Engineer: The target is an excisionase family DNA binding domain-containing protein from Bacillota, possibly just one domain of it: METKVNDTFKAYSVLEIANMLGIGKTKTREILDSNILPVTKVGRQYFTSPAAIQEFLKKNIGKEIFF

The starting binder is a nanobody: EVQLVESGGGLVQAGDSLRLSCTASGRTFNILAYAWFRQAPGKEREFVSVIFQIVGDTDYADSVRGRFSISADSAKNTVYLQMNSLKPEDTAVYYCAVAILTVNEESDPYPLSTHWGQGTQVTVSS

The two are predicted to dock like this:
């Protein structure tokens, strides 16, 4: 079986998500708490996948996302 | 501020190839995805292609799949669109777009934004 994208749905730490987004840990936590990204918070853990984040980006490119 | 500069547009004949490029500049931005959109006269802007920086995956509109190829050089903050087997219906202004996380210390009300270039004209004659 060949996978083009390493897509794992699991709990990610804030640091792991920060690395995906290319930003600092503090700003990542703010973004996660804003509920913008397709992340399910269960307790203090954030469940998502790289594919879910990519799909969110695809749907929102061409739109301005403001708070 | 992010600035996007597209280049490579022009007038070509049907069946020809053309390569567009777009370079993003700015001091503090994190590009999550590069995209190309296009707008033909009298029509709404439509999606052409996207490349994601998170895992490097790509996607294309059905109308260009197999003919167009998107790639990126992250070191240069540059995205490319290789357009092969061009058709008259590909005639449009092509826009580069980036999805970025804009970091502002104080009053930034939006952490994720899309920035657009000014566009480059591609005209395909029959």

How does it sit on the target?

Analyst: It has no reliable predicted placement. All the structures and outcomes here come from computation, and none has been measured in an experiment. Residues are numbered sequentially along each chain, without an antibody numbering scheme. Each mutant is compared with the reference, meaning the best design so far.

Engineer: If the Ile54Leu mutant in CDR2 were built, would it beat the starting design at binding?

Analyst: Probably not; it is predicted to fall short. The swap keeps a hydrophobic side chain of the same size and moves its branch point. Neither version docks convincingly, so contacts cannot explain the loss.

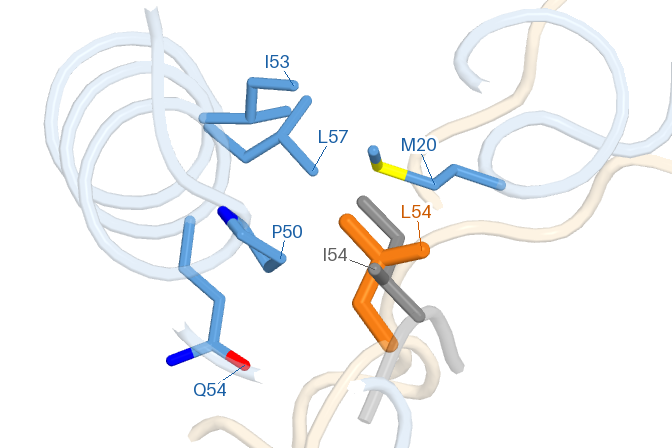
Ile54Leu is shown with the old side chain in gray, the new one in orange, and target Met20, Pro50, Ile53, Gln54 and Leu57 in blue. In every panel, a dashed line is a polar contact in that particular model; a bond that most other predictions lack is treated as absent in the text.

Engineer: Would Leu101Pro, in CDR3, be a gain or a loss for binding?

Analyst: A predicted loss. Proline restricts the backbone and offers less hydrophobic reach than leucine. Either could matter, but the placement is uncertain before and after.

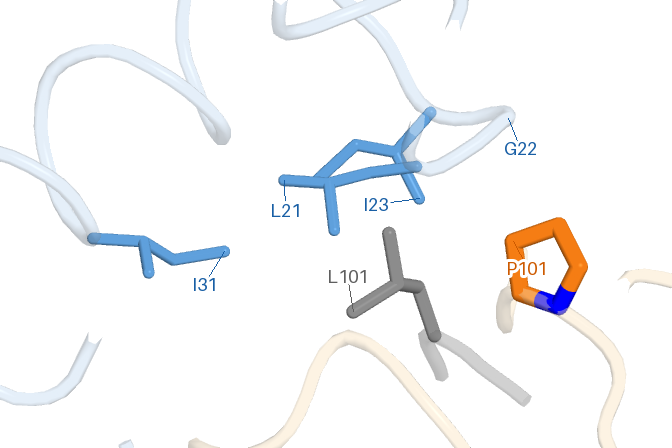
Leu101Pro is shown with target Leu21, Gly22, Ile23 and Ile31.

Engineer: Is Phe52Asn, in CDR2, harmful or helpful to the complex?

Analyst: Harmful, by prediction. A broad aromatic ring becomes a small polar amide, which may remove useful packing surface, though there is no dependable pose to confirm that.

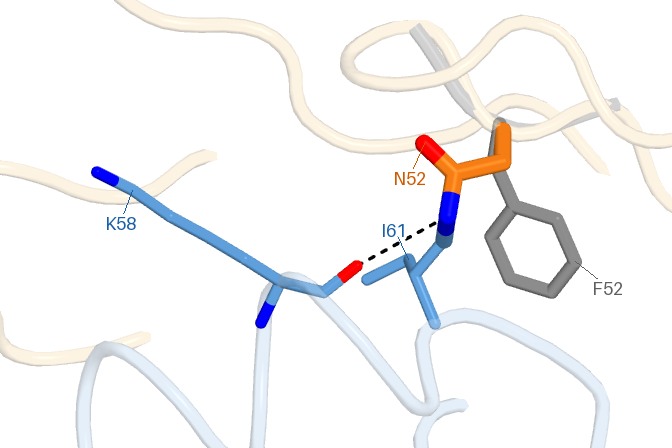
Phe52Asn is shown near target Lys58 and Ile61, with the old binder laid onto the new pose.

Engineer: Would a mutant with Gly56Ser, also in CDR2, outdo the reference?

Analyst: Probably not; they are expected to be even. Adding a small hydroxyl side chain and limiting glycine's flexibility leaves the docking unresolved, and glycine stays.

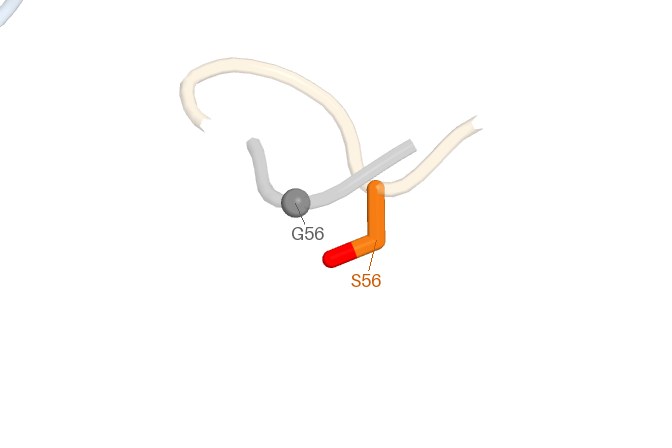
Gly56Ser is shown with no target residue close enough to draw.

Engineer: In CDR1, does Leu32Gly gain or lose binding?

Analyst: It is modelled to lose. The swap removes the side chain and loosens the backbone, with no trustworthy contacts to tell those effects apart.

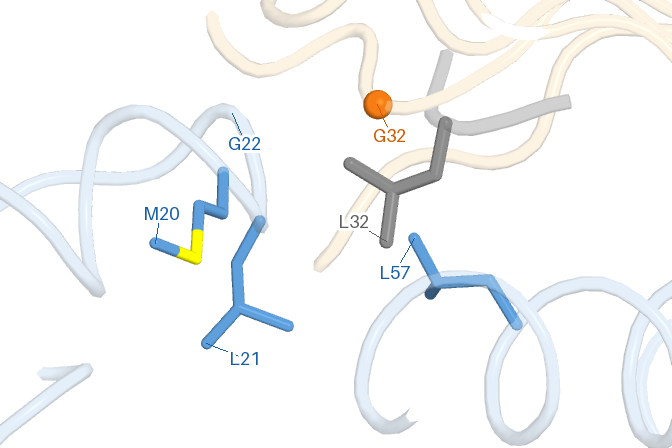
Leu32Gly is shown with target Met20, Leu21, Gly22 and Leu57.

Engineer: Does Leu32Asp help or harm the complex?

Analyst: It is predicted to harm it. Aspartate is branched like leucine but carries a charge that is costly to bury. The binder still has no settled position, so burial is only a possible explanation.

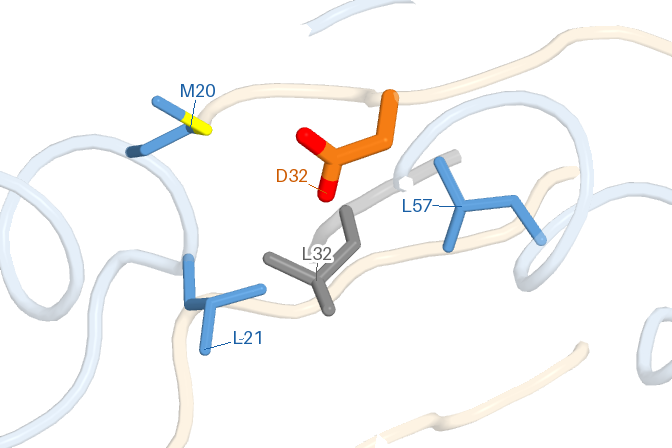
Leu32Asp is shown with target Met20, Leu21 and Leu57.

Engineer: Suppose Leu32His were built. Would it bind better than the reference?

Analyst: Probably not; it is computed to be worse, again without a clear pose. With glycine, aspartate and histidine all behind leucine, I infer that this position prefers a hydrophobic side chain.

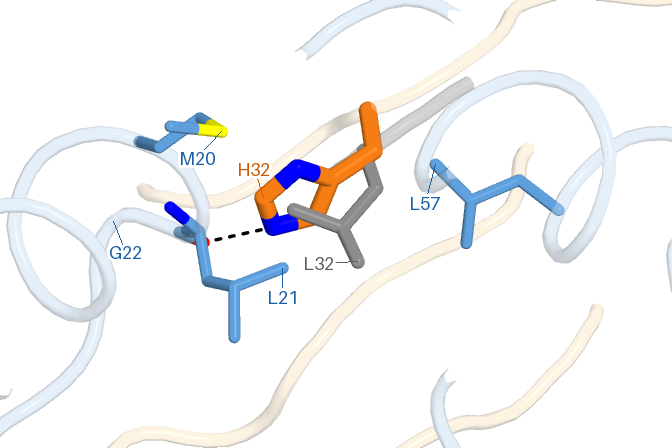
Leu32His is shown with target Met20, Leu21, Gly22 and Leu57.

Engineer: Would Pro111Val, in CDR3, be a gain or a loss?

Analyst: A large predicted gain, and this mutant becomes the reference. The binder now takes a well-defined position, with its Val111 against target Phe66. Valine suits an extended strand, so replacing proline may let the neighbouring binder backbone pair with the target's C-terminal stretch.

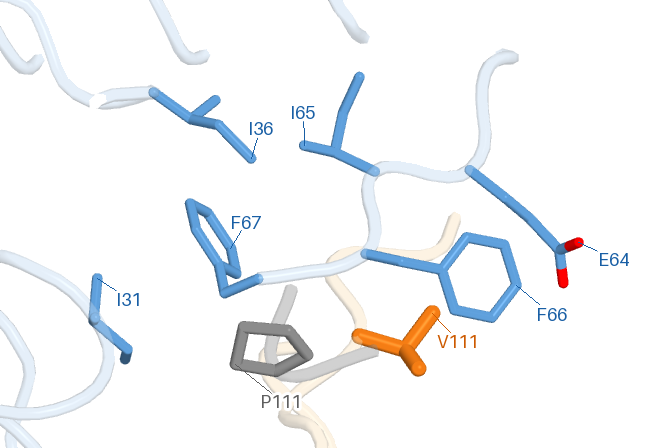
Pro111Val is shown with target Ile31, Ile36 and Glu64 through Phe67.

Engineer: Is Asn30Phe, in CDR1, helpful or harmful?

Analyst: Very harmful in the prediction. Binder Asn30 hydrogen-bonds to the backbone of target Leu21, and with phenylalanine the defined pose disappears. The ring cannot make that bond, and its bulk may also fit poorly.

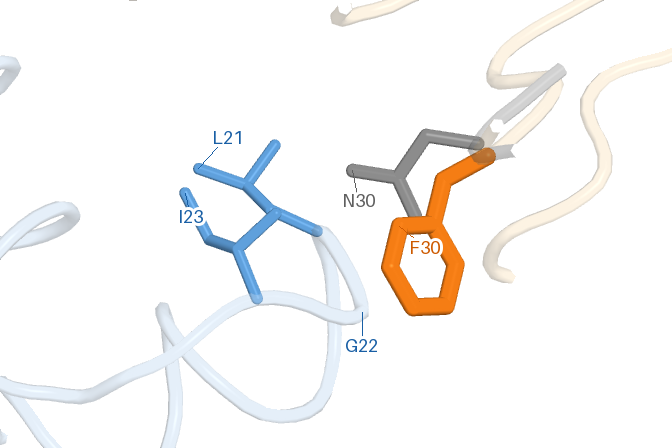
Asn30Phe is shown with target Leu21, Gly22 and Ile23.

Engineer: Would a Tyr110Leu mutant, in CDR3, beat the reference?

Analyst: Probably not; they are predicted to be level, so the swap is not kept. Both side chains lie against target Lys27, Ile31 and Phe67, and the backbone hydrogen bond with Phe67 persists. The aromatic ring appears dispensable here.

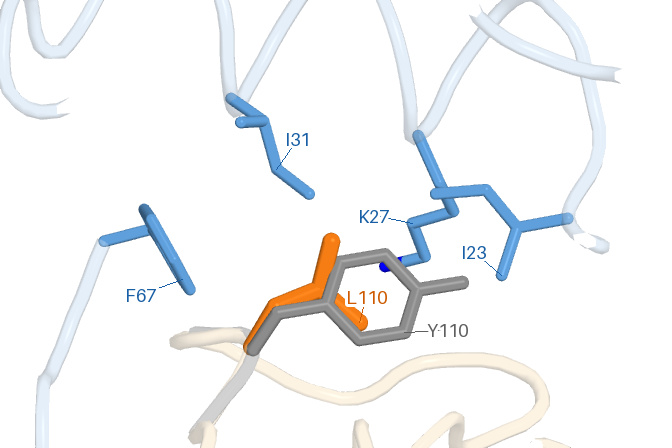
Tyr110Leu is shown with target Ile23, Lys27, Ile31 and Phe67.

Engineer: Is Leu101Arg, in the same loop, a gain or a loss for binding?

Analyst: A large computed loss. Binder Leu101 nestles among target Ile23, Ile31 and Phe67, whereas the arginine mutant has no reliable placement. That hydrophobic patch probably tolerates a charge poorly, and the earlier proline result also fits a need for leucine's nonpolar reach.

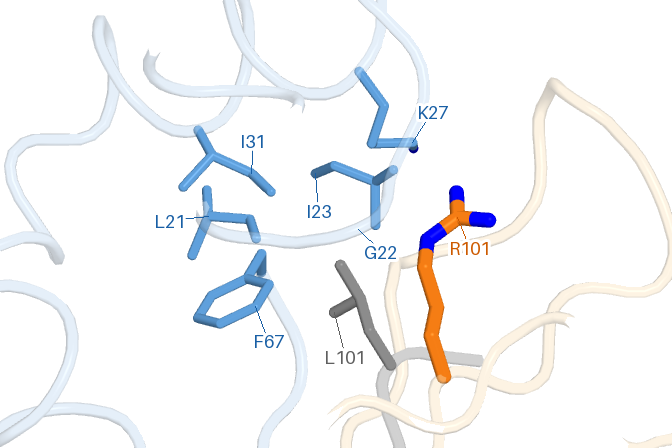
Leu101Arg is shown with target Leu21, Ile23, Lys27, Ile31 and Phe67.

Engineer: Does Thr58Asp, in CDR2, harm or help the complex?

Analyst: It is expected to harm it. Binder Thr58 only grazes target Thr3, and aspartate makes no lasting contact. Elsewhere, binder Val55 gains packing with target Gln54, but binder Asn30 loses its bond to target Leu21, and binder Leu101 and Tyr110 lose packing with target Ile31 and Phe67, respectively. The cost may come from a shift across the interface.

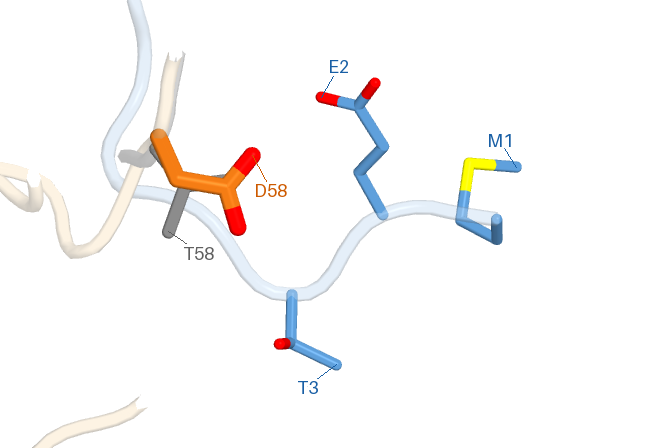
Thr58Asp is shown with target Met1, Glu2 and Thr3.

Engineer: If Ala99Gln were made in CDR3, would it bind better than the reference?

Analyst: Most likely, yes; it is predicted to improve and is carried forward alongside Val111. Alanine has no consistent contact, while glutamine rests against target Leu57 and Ile61 and hydrogen-bonds to the Leu57 backbone. Its length seems to bridge a gap, with a polar tip suited to the backbone there.

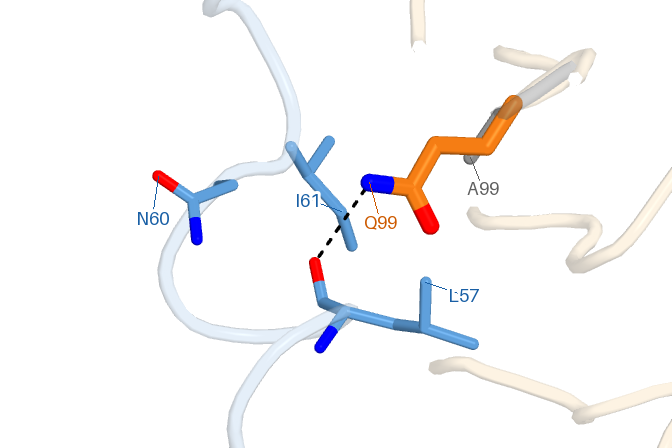
Ala99Gln is shown with target Leu57, Asn60 and Ile61.

Engineer: Would Tyr110Asn be a gain or a loss?

Analyst: A modelled gain, making this the new reference. Tyrosine's hydrogen bond and packing with target Lys27 give way to an asparagine hydrogen bond with target Glu30. Packing against target Ile31 and Phe67 survives, as does the backbone bond to Phe67.

Binder Val103 also now meets target Ile23 and Lys27, and the backbone of binder Asn104 bonds to that lysine. Since leucine merely matches tyrosine, losing the ring seems insufficient. A compact polar group may both engage the glutamate and let the loop settle.

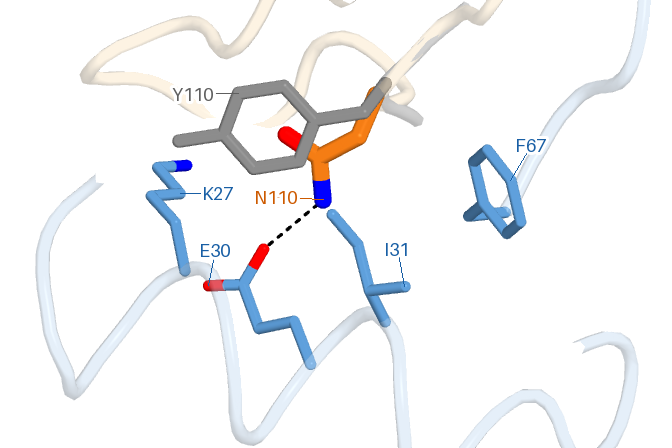
Tyr110Asn is shown with target Lys27, Glu30, Ile31 and Phe67.

Engineer: Is Asp59Glu, in CDR2, harmful or helpful?

Analyst: Neither; the prediction is roughly neutral, and aspartate stays. Both acids form a salt bridge with target Lys58, whose flexible side chain can probably accommodate either length.

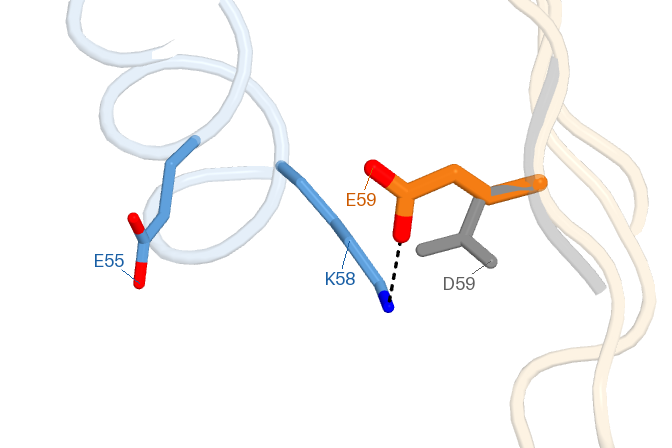
Asp59Glu is shown with target Glu55 and Lys58.

Engineer: Would a mutant carrying Glu105Tyr in CDR3 outperform the reference?

Analyst: Probably not; their computed binding is about equal, so the reference stands. Glutamate just brushes target Lys27, and tyrosine packs against it. Extra contact with a flexible lysine apparently adds little.

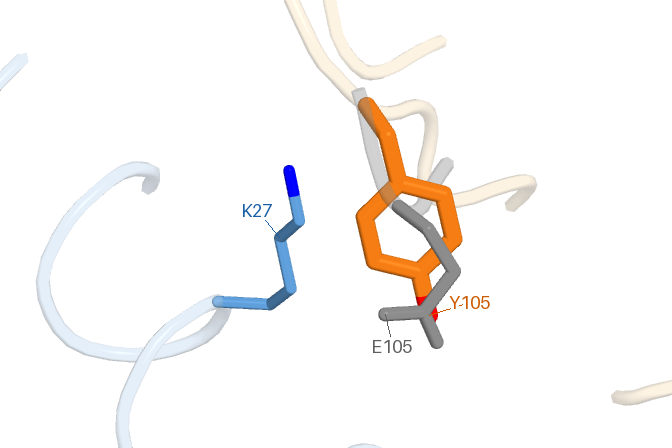
Glu105Tyr is shown with target Lys27.

Engineer: Does Leu112Tyr, further along CDR3, gain or lose binding?

Analyst: It is predicted to lose heavily. Tyrosine keeps leucine's contacts with target Leu57, Ile65 and Phe67 and the backbone bond with Ile65. It even adds packing with target Asn60 and a hydrogen bond to the Leu57 backbone.

However, binder Ile54 loses its packing with target Ile53, binder Gln99 loses its packing with target Leu57, and binder Val55 trades target Pro50 for Val5. I infer that the larger ring pushes other parts of the binder out of place.

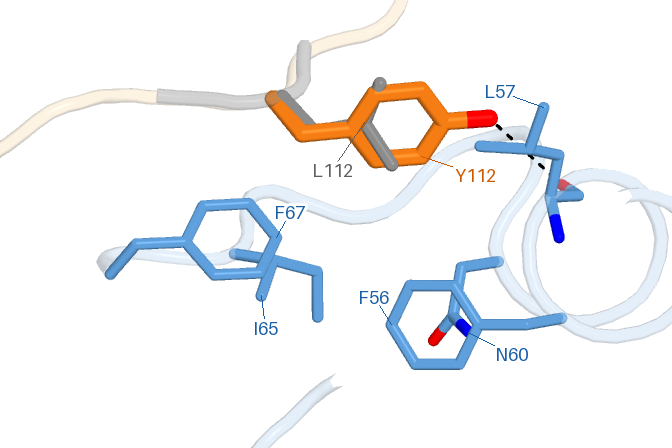
Leu112Tyr is shown with target Phe56, Leu57, Asn60, Ile65 and Phe67.

Engineer: Is Phe52Tyr, in CDR2, helpful or harmful to the complex?

Analyst: Neither, as modelled, so phenylalanine remains. Both rings lie against target Gln54, Leu57 and Lys58, and tyrosine adds a hydrogen bond to the Gln54 backbone. That bond may only repay the cost of taking the hydroxyl out of water. Together with the asparagine result, this suggests the ring is what matters.

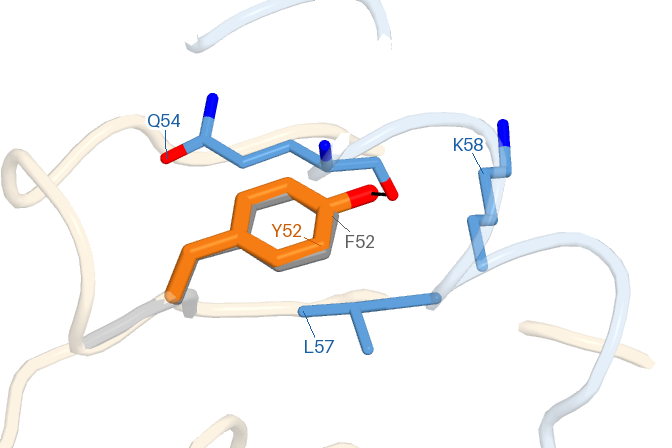
Phe52Tyr is shown with target Gln54, Leu57 and Lys58.

Engineer: Assuming Glu105Pro were built, would it beat the reference?

Analyst: Probably not; a tie is predicted, and the swap is not adopted. Either residue only skims target Lys27. The backbone of binder Glu106 gains a hydrogen bond to that lysine without a clear benefit, so position 105 looks tolerant.

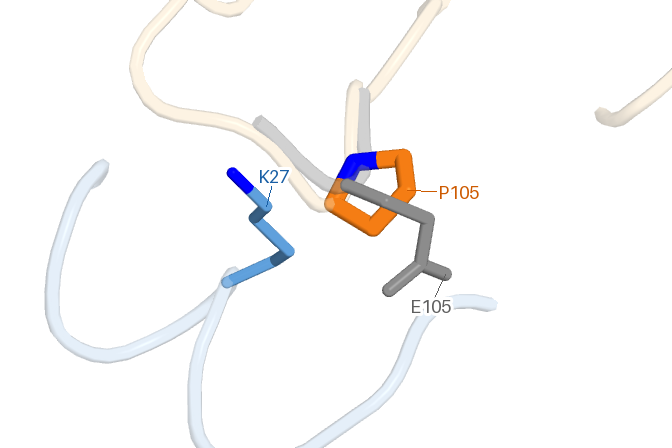
Glu105Pro is shown with target Lys27.

Engineer: Which design comes out best overall?

Analyst: The one combining Pro111Val, Ala99Gln and Tyr110Asn: EVQLVESGGGLVQAGDSLRLSCTASGRTFNILAYAWFRQAPGKEREFVSVIFQIVGDTDYADSVRGRFSISADSAKNTVYLQMNSLKPEDTAVYYCAVQILTVNEESDPNVLSTHWGQGTQVTVSS

It is predicted to bind far better than the start, with a confidently modelled interface.

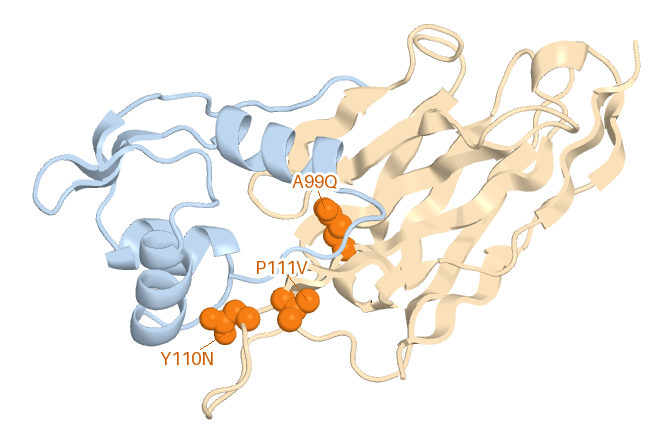
The whole final complex is shown with the target in pale blue, the binder in pale orange, and the side chains that differ from the start as orange spheres.

Engineer: What does this target want from a binder?

Analyst: The predictions favor a CDR3 that pairs its backbone with target Ile65 and Phe67. Along that stretch of the binder, they prefer compact, polar Asn110, valine over proline at 111, and leucine over the bulkier tyrosine at 112. They also favor nonpolar Leu101 against the patch of target Ile23, Ile31 and Phe67, and the reach of binder Gln99 to the target Leu57 backbone.

In the binder's other loops, they favor hydrogen-bonding Asn30, hydrophobic Leu32 and Ile54, and an aromatic ring at 52, with either acid at 59 facing target Lys58. Binder framework residues Phe37, Phe47 and Trp116 add packing around target Lys58, Ile61 and Gly62, though no swap tests them.

The choices to avoid in the binder, by these predictions, are arginine or proline at 101, phenylalanine at 30, tyrosine at 112, aspartate at 58, leucine at 54, and small or polar replacements for the hydrophobic bulk at 32 and 52. An added contact is not always a predicted gain, especially when packing elsewhere is lost.